User: The target is Repressor.
Target sequence: MEPNILKAKIIQNGFNTRNFVKLLSESGASMNTATFYRKLNGTSEFTQTEISVIAKVLDLNPTDIMDIFFTANVS
Starting nanobody sequence: EVQLVESGGGLVQAGGSLRLSCVASGILVSRVPMAWYRQPPGNERDWVATIALLNIIYADSVKGRFTVSRDNAKNTLYLQMNSLEPEDTATYYCWDMNNDIWGQGTLVTVSS

Here is the predicted structure of the unmutated complex.
């Protein structure tokens, strides 16, 4: 996944990590900030539910979802 | 310095409508993510909606009935509540998510 594109979308919506993770939890994707950072860093993967909630919260279109979560990092 | 003042609460019959206002100072409502929460009598605060800079997200229980908007000229956040049900009875709060500032709340009572 591409963590910098996701971080940019979070910032564009005005969130910091703490309040973004709180909103994910309210929206059905419960996690804490430590878990969120592990998934950003690739130590673990976002689940389908988590991707769906992130896409809803940030209003991601299908291209954004593919670019963030399903693009192989080859560089 | 950040202050939020909610108003517009009151008594309304089931099926009715109310519009709540949250007047802000010390921030610009157009530049920060904000939220509406509600606290039913004797219960914890429940999330109602979040208005981010590029998106608005609603709790499933209010989706289609409640609408959040803002008036940037008046630095005010609105919550339009339609098709009100007795379960919507609560004190409604606006919240500045980044500064962790809450208003005093405004009471909405929906009678059956």
């Amino acid at each position: 996944m591409e963590p910098n594109i996701l971080k940019a979308k979070i910032i564009q919506n005005g969130f910091n990590t703490r309040n973004f993770v709180k909103l994910l939890s309210e929206s059905g994707a419960s996690m804490n900030t430590a878990t969120f950072y592990r998934k950003l860093n690739g130590t673990s993967e976002f689940t389908q539910t988590e991707i769906s909630v992130i896409a809803k919260v940030l209003d991601l279109n299908p291209t954004d979802i593919m670019d963030i979560f399903f693009t192989a990092n080859v560089s | 310095e950040v202050q939020l003042v909610e108003s517009g609460g009151g008594l309304v019959q089931a099926g009715g409508s109310l519009r709540l206002s949250c007047v802000a100072s010390g921030i610009l409502v157009s530049r920060v993510p904000m939220a509406w929460y509600r606290q039913p009598p004797g219960n914890e605060r429940d999330w109602v909606a979040t208005i981010a800079l590029l998106n608005i997200i609603y709790a499933d229980s209010v989706k289609g009935r409640f609408t959040v908007s803002r008036d940037n000229a008046k630095n005010t956040l609105y919550l339009q509540m339609n098709s009100l049900e007795p379960e919507d009875t609560a004190t409604y709060y606006c919240w500045d998510m980044n500064n962790d500032i809450w208003g005093q709340g405004t009471l909405v009572t929906v009678s059956s």
Throughout, both the structures and the binding effects are computed predictions, not measurements. Residues are numbered sequentially along each chain. The first candidate carries one mutation in CDR2, I57V. What does I57 touch, and what does the change do?

Reply: In the parent sequence, I57 rests against the target's V57. The mutation is predicted to be deleterious. The binder's new valine loses that neighbor and meets the target's D59 instead, while the pose shifts: Y37 trades its hydrogen bond with target E26 for one with S27, and W47 leaves L23 for K56 and V57. The likely reason is size, since valine is smaller and fills less space against a nonpolar neighbor. The parent sequence stays as it was.

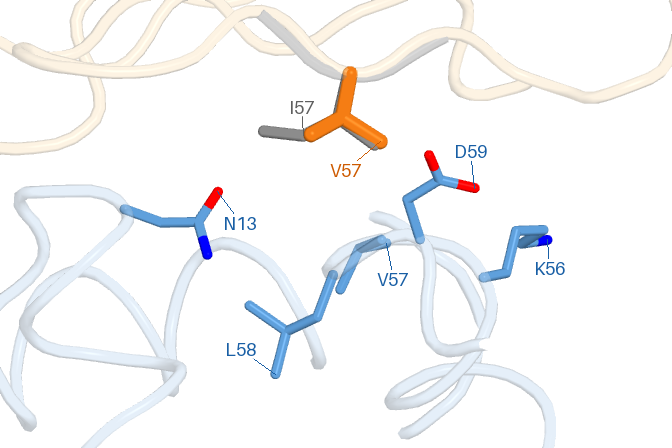
Close-up of I57V, with the old side chain in gray, the new one in orange and target residues N13, K56, V57, L58 and D59 in blue; the old binder is laid onto the new pose. Dashes in these pictures mark polar contacts in a single prediction; a bond that most other predictions lack is treated as absent in the text.

User: The next candidate makes four CDR2 mutations to the same parent: T50I, A52P, L53D and I57T.

Reply: Before the change, T50 contacts target F15 and L23, A52 contacts N13 and F15, L53 contacts N13 and G14 and shares a backbone-to-backbone hydrogen bond with N13, and I57 contacts V57. Predicted affinity falls. I50 adds contact with target V57 and P52 adds G14, but D53 loses its hydrogen bond and nearly all its contact, and T57 touches its surroundings only lightly. P33 also comes away from G14 and F15 as the pose shifts. Replacing greasy L53 and I57 with polar residues may contribute, though the four effects cannot be separated. The parent sequence is unchanged.

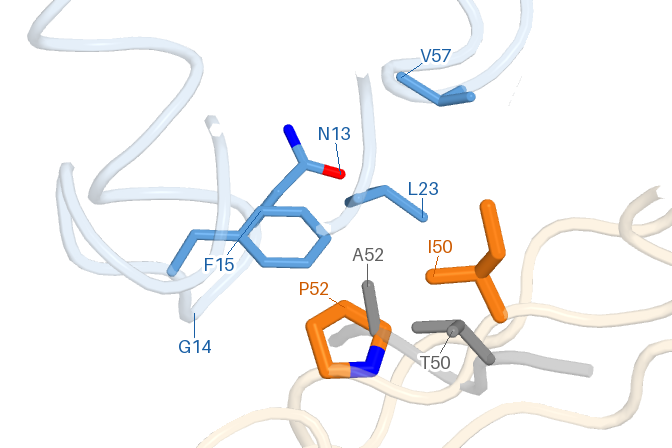
Close-up of T50I and A52P, with target residues N13, G14, F15, L23 and V57.

User: What about L53I, L54V and N55S in CDR2, combined with W95G in CDR3?

Reply: Here L53 has the N13 and G14 contacts already described. L54 lies against target Q12 and N13, with a backbone hydrogen bond to N13. The N55 side chain hydrogen-bonds to the backbone of K56 and V57 and also meets D59, while W95 lies against K22. This combination is predicted to be deleterious. I53 keeps every L53 contact, but V54 loses its hydrogen bond, S55 turns to N13 and gives up K56, V57 and D59, and G95 touches nothing steadily. Glycine has no side chain to cover K22, a plausible part of the loss, but no single mutation can be blamed. The parent sequence remains in place.

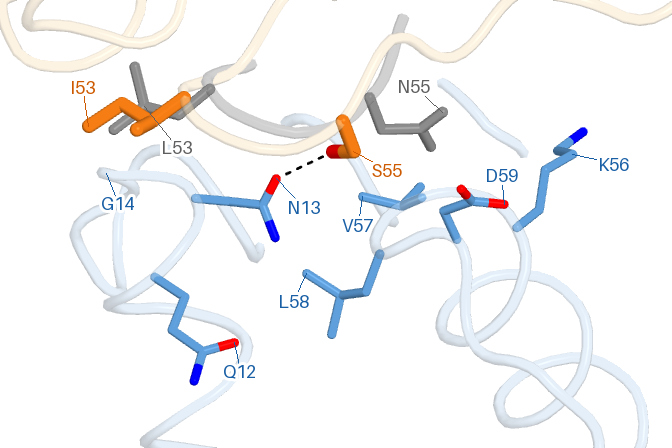
Close-up of N55S and L53I, with target residues Q12, N13, G14, K56, V57, L58 and D59.

User: Now a candidate with P33Q in CDR1 and T50V, L53G and L54G in CDR2.

Reply: P33 sits against target G14 and F15, T50 against F15 and L23, and the two leucines along Q12, N13 and G14. Predicted affinity falls sharply. The model finds no reliable arrangement for this variant, so its new contacts cannot be read. Two glycines remove both leucine side chains at once, which may well weaken the hold on this loop, but the shares of Q33 and V50 are unknown. The parent sequence carries on unchanged.

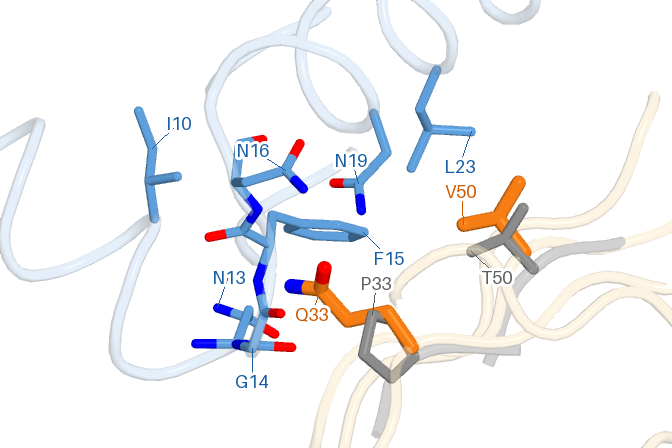
Close-up of P33Q and T50V, the variant laid onto the earlier design's pose, with target residues I10, N13, G14, F15, N16, N19 and L23.

User: Take P33 alone, then, and make it valine: P33V.

Reply: P33 touches target G14 and F15. This mutation is predicted to be beneficial. V33 meets the same two residues, yet T50 and M97 both lose contact with F15, and L54 loses its backbone hydrogen bond to N13. Contacts alone would not have suggested a gain, so the reason stays open. V33 joins the parent sequence.

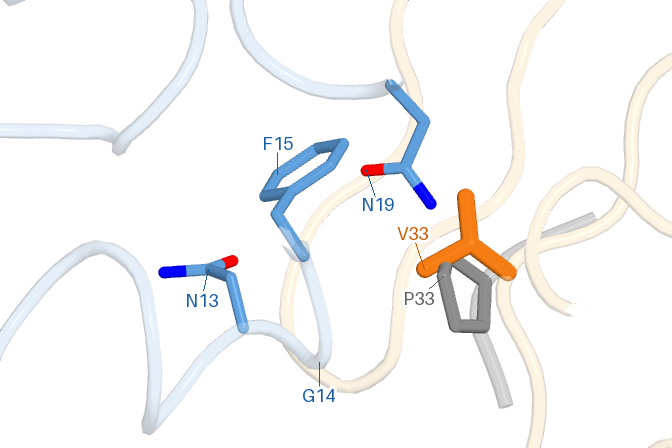
Close-up of P33V, with target residues N13, G14, F15 and N19.

User: With V33 in the parent, the next candidate combines T50S, I57W and Y58N in CDR2 with N98G in CDR3.

Reply: T50 now contacts only L23 on the target, I57 contacts V57, Y58 has a slight contact with K56, and the N98 side chain hydrogen-bonds to the backbone of G14. The set is predicted to be strongly deleterious, and no dependable pose emerges to show what replaces those contacts. G98 has no side chain with which to make the bond to G14, a likely cost, but the four mutations arrive together. The parent sequence keeps V33 and nothing else new.

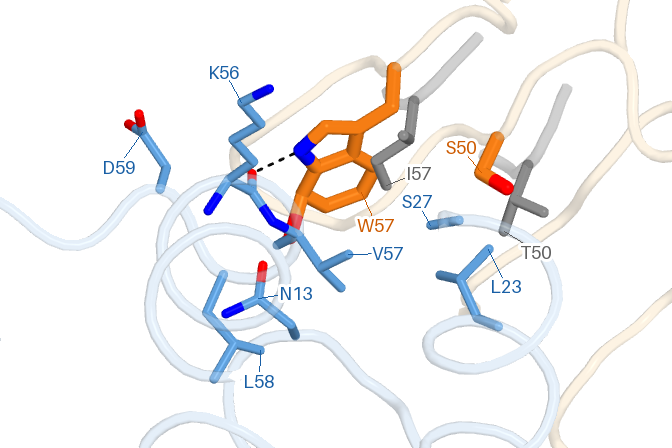
Close-up of I57W and T50S, with target residues N13, L23, S27, K56, V57, L58 and D59.

User: Next come L28I in CDR1, I56T in CDR2, and W95Y and D100E in CDR3.

Reply: L28 and I56 have no steady contact with the target. W95 lies against K22, and D100 only grazes R18. Predicted affinity rises. I28 and T56 still touch nothing steadily, and Y95 keeps just a trace of contact with K22, but E100 forms a salt bridge with R18. Glutamate is longer than aspartate with the same charge, so better reach toward R18 is a reasonable explanation, although this candidate does not isolate it. All four mutations enter the parent sequence.

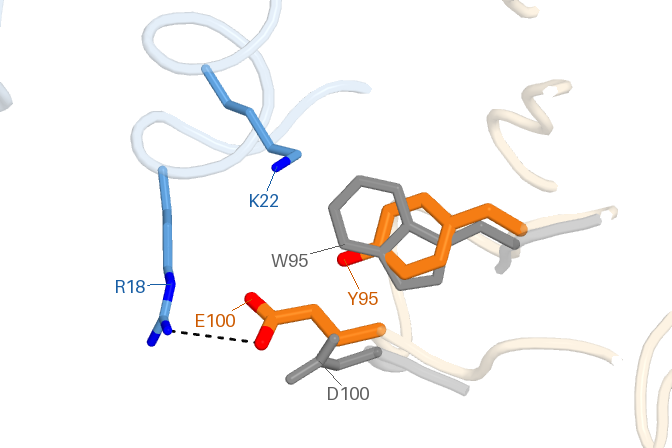
Close-up of W95Y and D100E, with target residues R18 and K22.

User: Now V32T and V33P in CDR1, with Y95W and E100D in CDR3. Three of these restore starting residues.

Reply: In the current parent, V32 has no steady target contact, V33 meets G14 and F15, Y95 just reaches K22, and E100 holds R18 through its salt bridge. The combination is predicted to be strongly deleterious. P33 keeps both V33 contacts, W95 regains K22, T50 and M97 return to F15, and N98 gains a hydrogen bond to N19. D100, however, has no steady contact, and T32 has none either. Losing the charge pairing with R18 may matter more than the regained contacts, but the mutations are not separated. The parent sequence stays put.

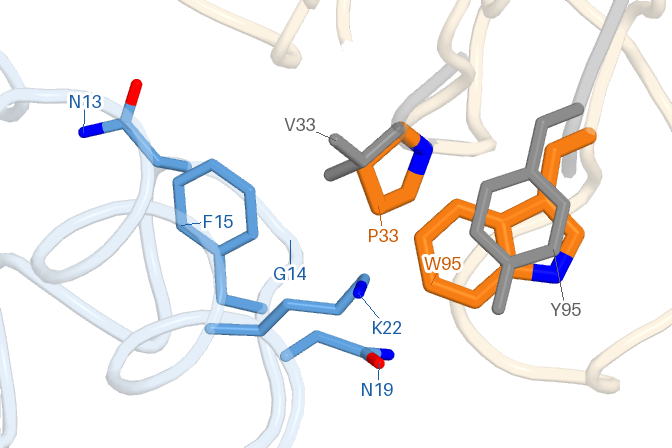
Close-up of V33P and Y95W, with target residues N13, G14, F15, N19 and K22.

User: A single CDR2 mutation follows: N55R.

Reply: N55 reaches the backbone of target K56 and V57 with side-chain hydrogen bonds and touches D59. Predicted affinity drops by a large margin. That is surprising on paper: R55 keeps the bond to V57, adds contact with L58 and forms a salt bridge with D59. It does lose the bond to the K56 backbone, which may be part of the cost, but the contacts do not account for so large a fall. N55 stays in the parent sequence.

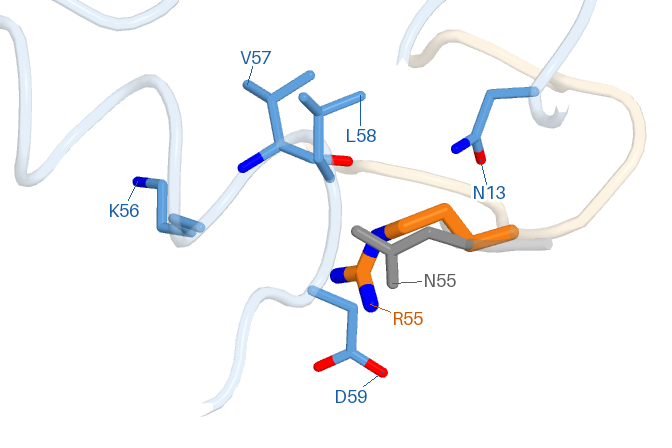
Close-up of N55R, with target residues N13, K56, V57, L58 and D59.

User: And I57R, also in CDR2?

Reply: I57 lies against the target's V57. Its replacement by arginine is predicted to be strongly deleterious. R57 still touches V57 and adds K56, while M97 gains contact with K22 and N98 a hydrogen bond to N19. The probable problem is charge: arginine brings a positive group next to positively charged K56. The parent sequence keeps I57.

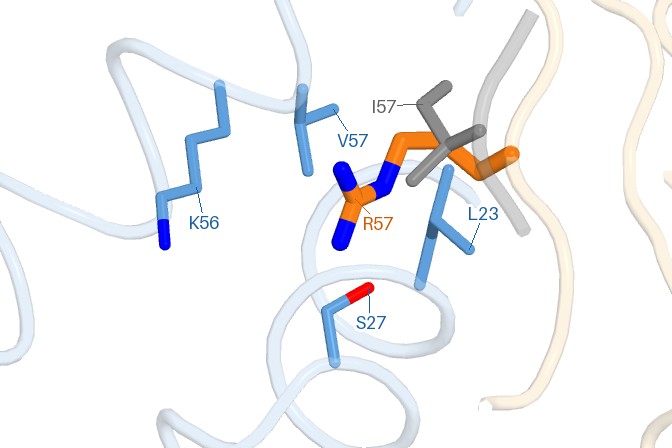
Close-up of I57R, with target residues L23, S27, K56 and V57.

User: Then E100L, in CDR3.

Reply: E100 forms the salt bridge with target R18. Without it, the candidate is predicted to be deleterious. L100 still lies against R18, but a nonpolar side chain cannot pair with its positive charge, which probably explains the loss. E100 remains in the parent sequence.

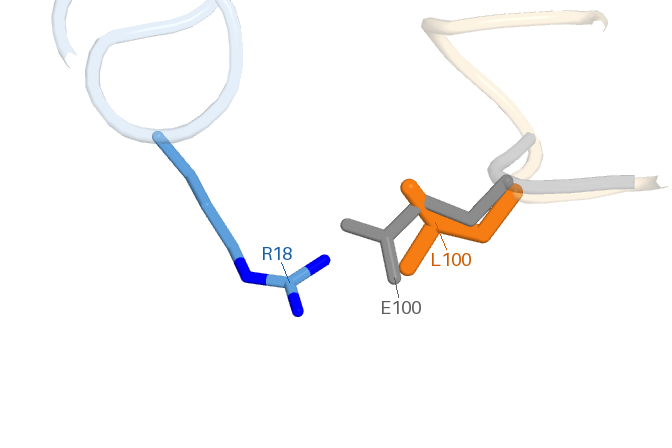
Close-up of E100L, with target residue R18.

User: Back to CDR2 for I57M.

Reply: Once more the residue being replaced sits against target V57. Predicted affinity falls sharply, even though M57 touches the same residue and no other contact is seen to change. Both side chains are nonpolar, so the contacts offer no explanation. I57 is retained.

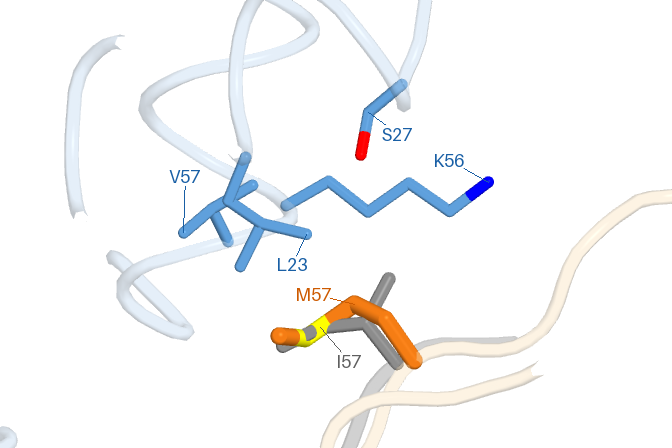
Close-up of I57M, with target residues L23, S27, K56 and V57.

User: What does M97S do in CDR3?

Reply: M97 lies against target N19 and makes a backbone hydrogen bond to it. Serine here is predicted to be beneficial. S97 keeps the backbone bond and adds a side-chain hydrogen bond to N19. A small polar side chain probably suits polar N19 better than a greasy one. The parent sequence now carries S97.

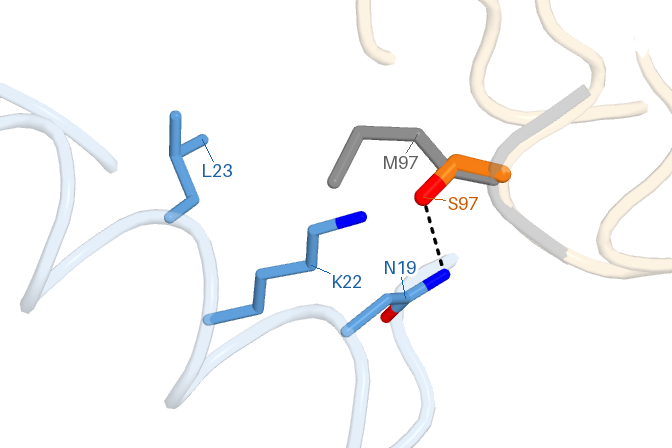
Close-up of M97S, with target residues N19, K22 and L23.

User: On that parent, consider V33P alone, returning CDR1 to its starting proline.

Reply: V33 contacts target G14 and F15. The reversal is predicted to be strongly deleterious. P33 keeps both contacts, T50 regains F15, and L54 regains its backbone hydrogen bond to N13. S97, though, loses both hydrogen bonds to N19 and merely rests against it, which may explain part of the drop. V33 stays in the parent sequence.

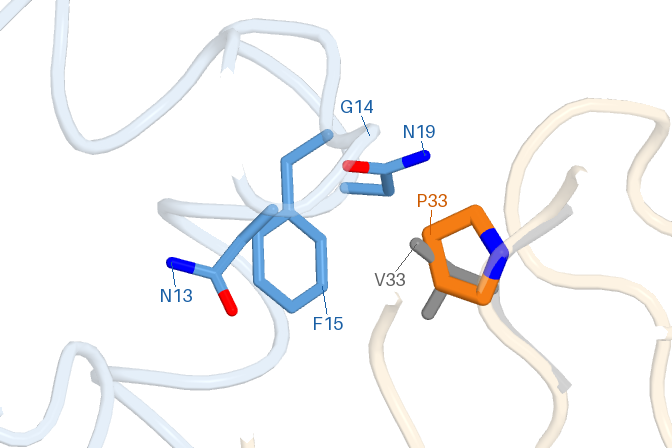
Close-up of V33P, with target residues N13, G14, F15 and N19.

User: Next is N55D, a change of similar size in CDR2.

Reply: N55 still bonds to the backbone of target K56 and V57 and touches D59. The mutation is predicted to be strongly deleterious, and the model gives no trustworthy pose from which to read new contacts. Aspartate would add a negative charge near negatively charged D59, so repulsion is a plausible cause. The parent sequence is unaltered.

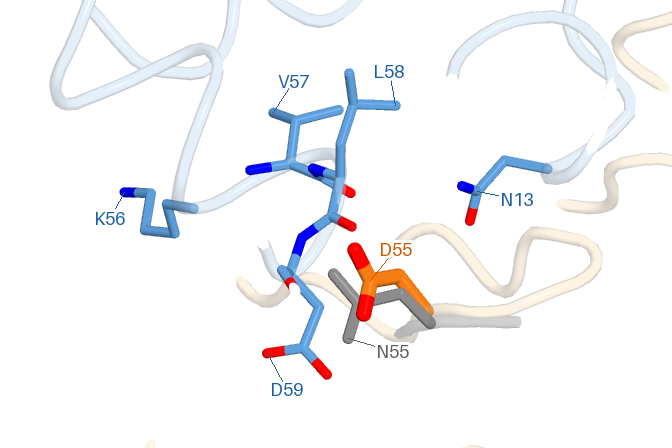
Close-up of N55D, the variant laid onto the earlier design's pose, with target residues N13, K56, V57, L58 and D59.

User: And T50Y, in the same loop?

Reply: T50 touches target L23. Predicted affinity falls, despite several apparent gains: Y50 reaches F15 as well as L23, binder Y37 hydrogen-bonds to K22, and binder D60 forms a salt bridge with K56. Against these, N55 loses its hydrogen bond to the K56 backbone. Tyrosine's bulk may disturb the neighboring contacts, but that is only an inference. T50 stays.

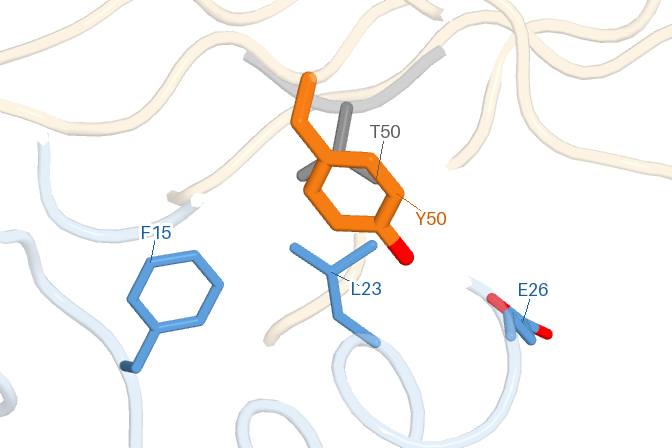
Close-up of T50Y, with target residues F15, L23 and E26.

User: Which design is the overall best, and how does it compare with the start?

Reply: It is the parent sequence as it stands after M97S, carrying L28I, P33V, I56T, W95Y, M97S and D100E. Its predicted affinity is far better than that of the starting design, and its modelled interface is confident.
Final nanobody sequence: EVQLVESGGGLVQAGGSLRLSCVASGIIVSRVVMAWYRQPPGNERDWVATIALLNTIYADSVKGRFTVSRDNAKNTLYLQMNSLEPEDTATYYCYDSNNEIWGQGTLVTVSS

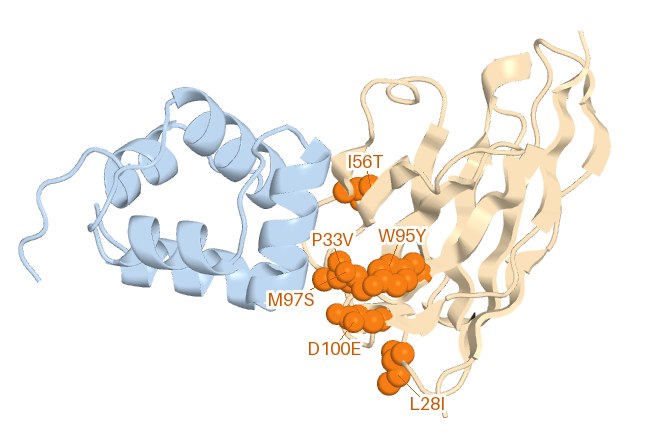
The whole final complex, with the target in pale blue, the binder in pale orange and the side chains that differ from the start as orange spheres.

User: What does this target want from a binder?

Reply: The predictions favor a mostly nonpolar CDR2 surface, flanked by a few precise polar contacts. At position 57, isoleucine against target V57 is preferred to valine, methionine and arginine, each tried alone, so being nonpolar is not enough. At 55, asparagine bonds to the backbone of K56 and V57; arginine and aspartate both do far worse, which argues against either charge there. At 50, threonine is favored over bulky tyrosine, while smaller changes were seen only in combinations.

In CDR1, valine at 33 is preferred to proline against G14 and F15, in two separate backgrounds, though the contacts do not fully show why. In CDR3, the predictions favor a small polar serine at 97 for N19 and a negatively charged glutamate at 100 for R18; leucine at 100 loses that charge pairing.

Other advice is less certain. L53 and L54 cover Q12, N13 and G14, and N98 bonds to the G14 backbone, so keeping them is sensible, but their replacements were never tested alone. The same holds for A52 beside N13 and F15, and for the choice between tryptophan and tyrosine at 95. Framework Y37 and W47, which meet E26 and L23, were never mutated. Above all, extra contacts are a poor guide by themselves: N55R and T50Y both gain some and are still predicted to bind less well.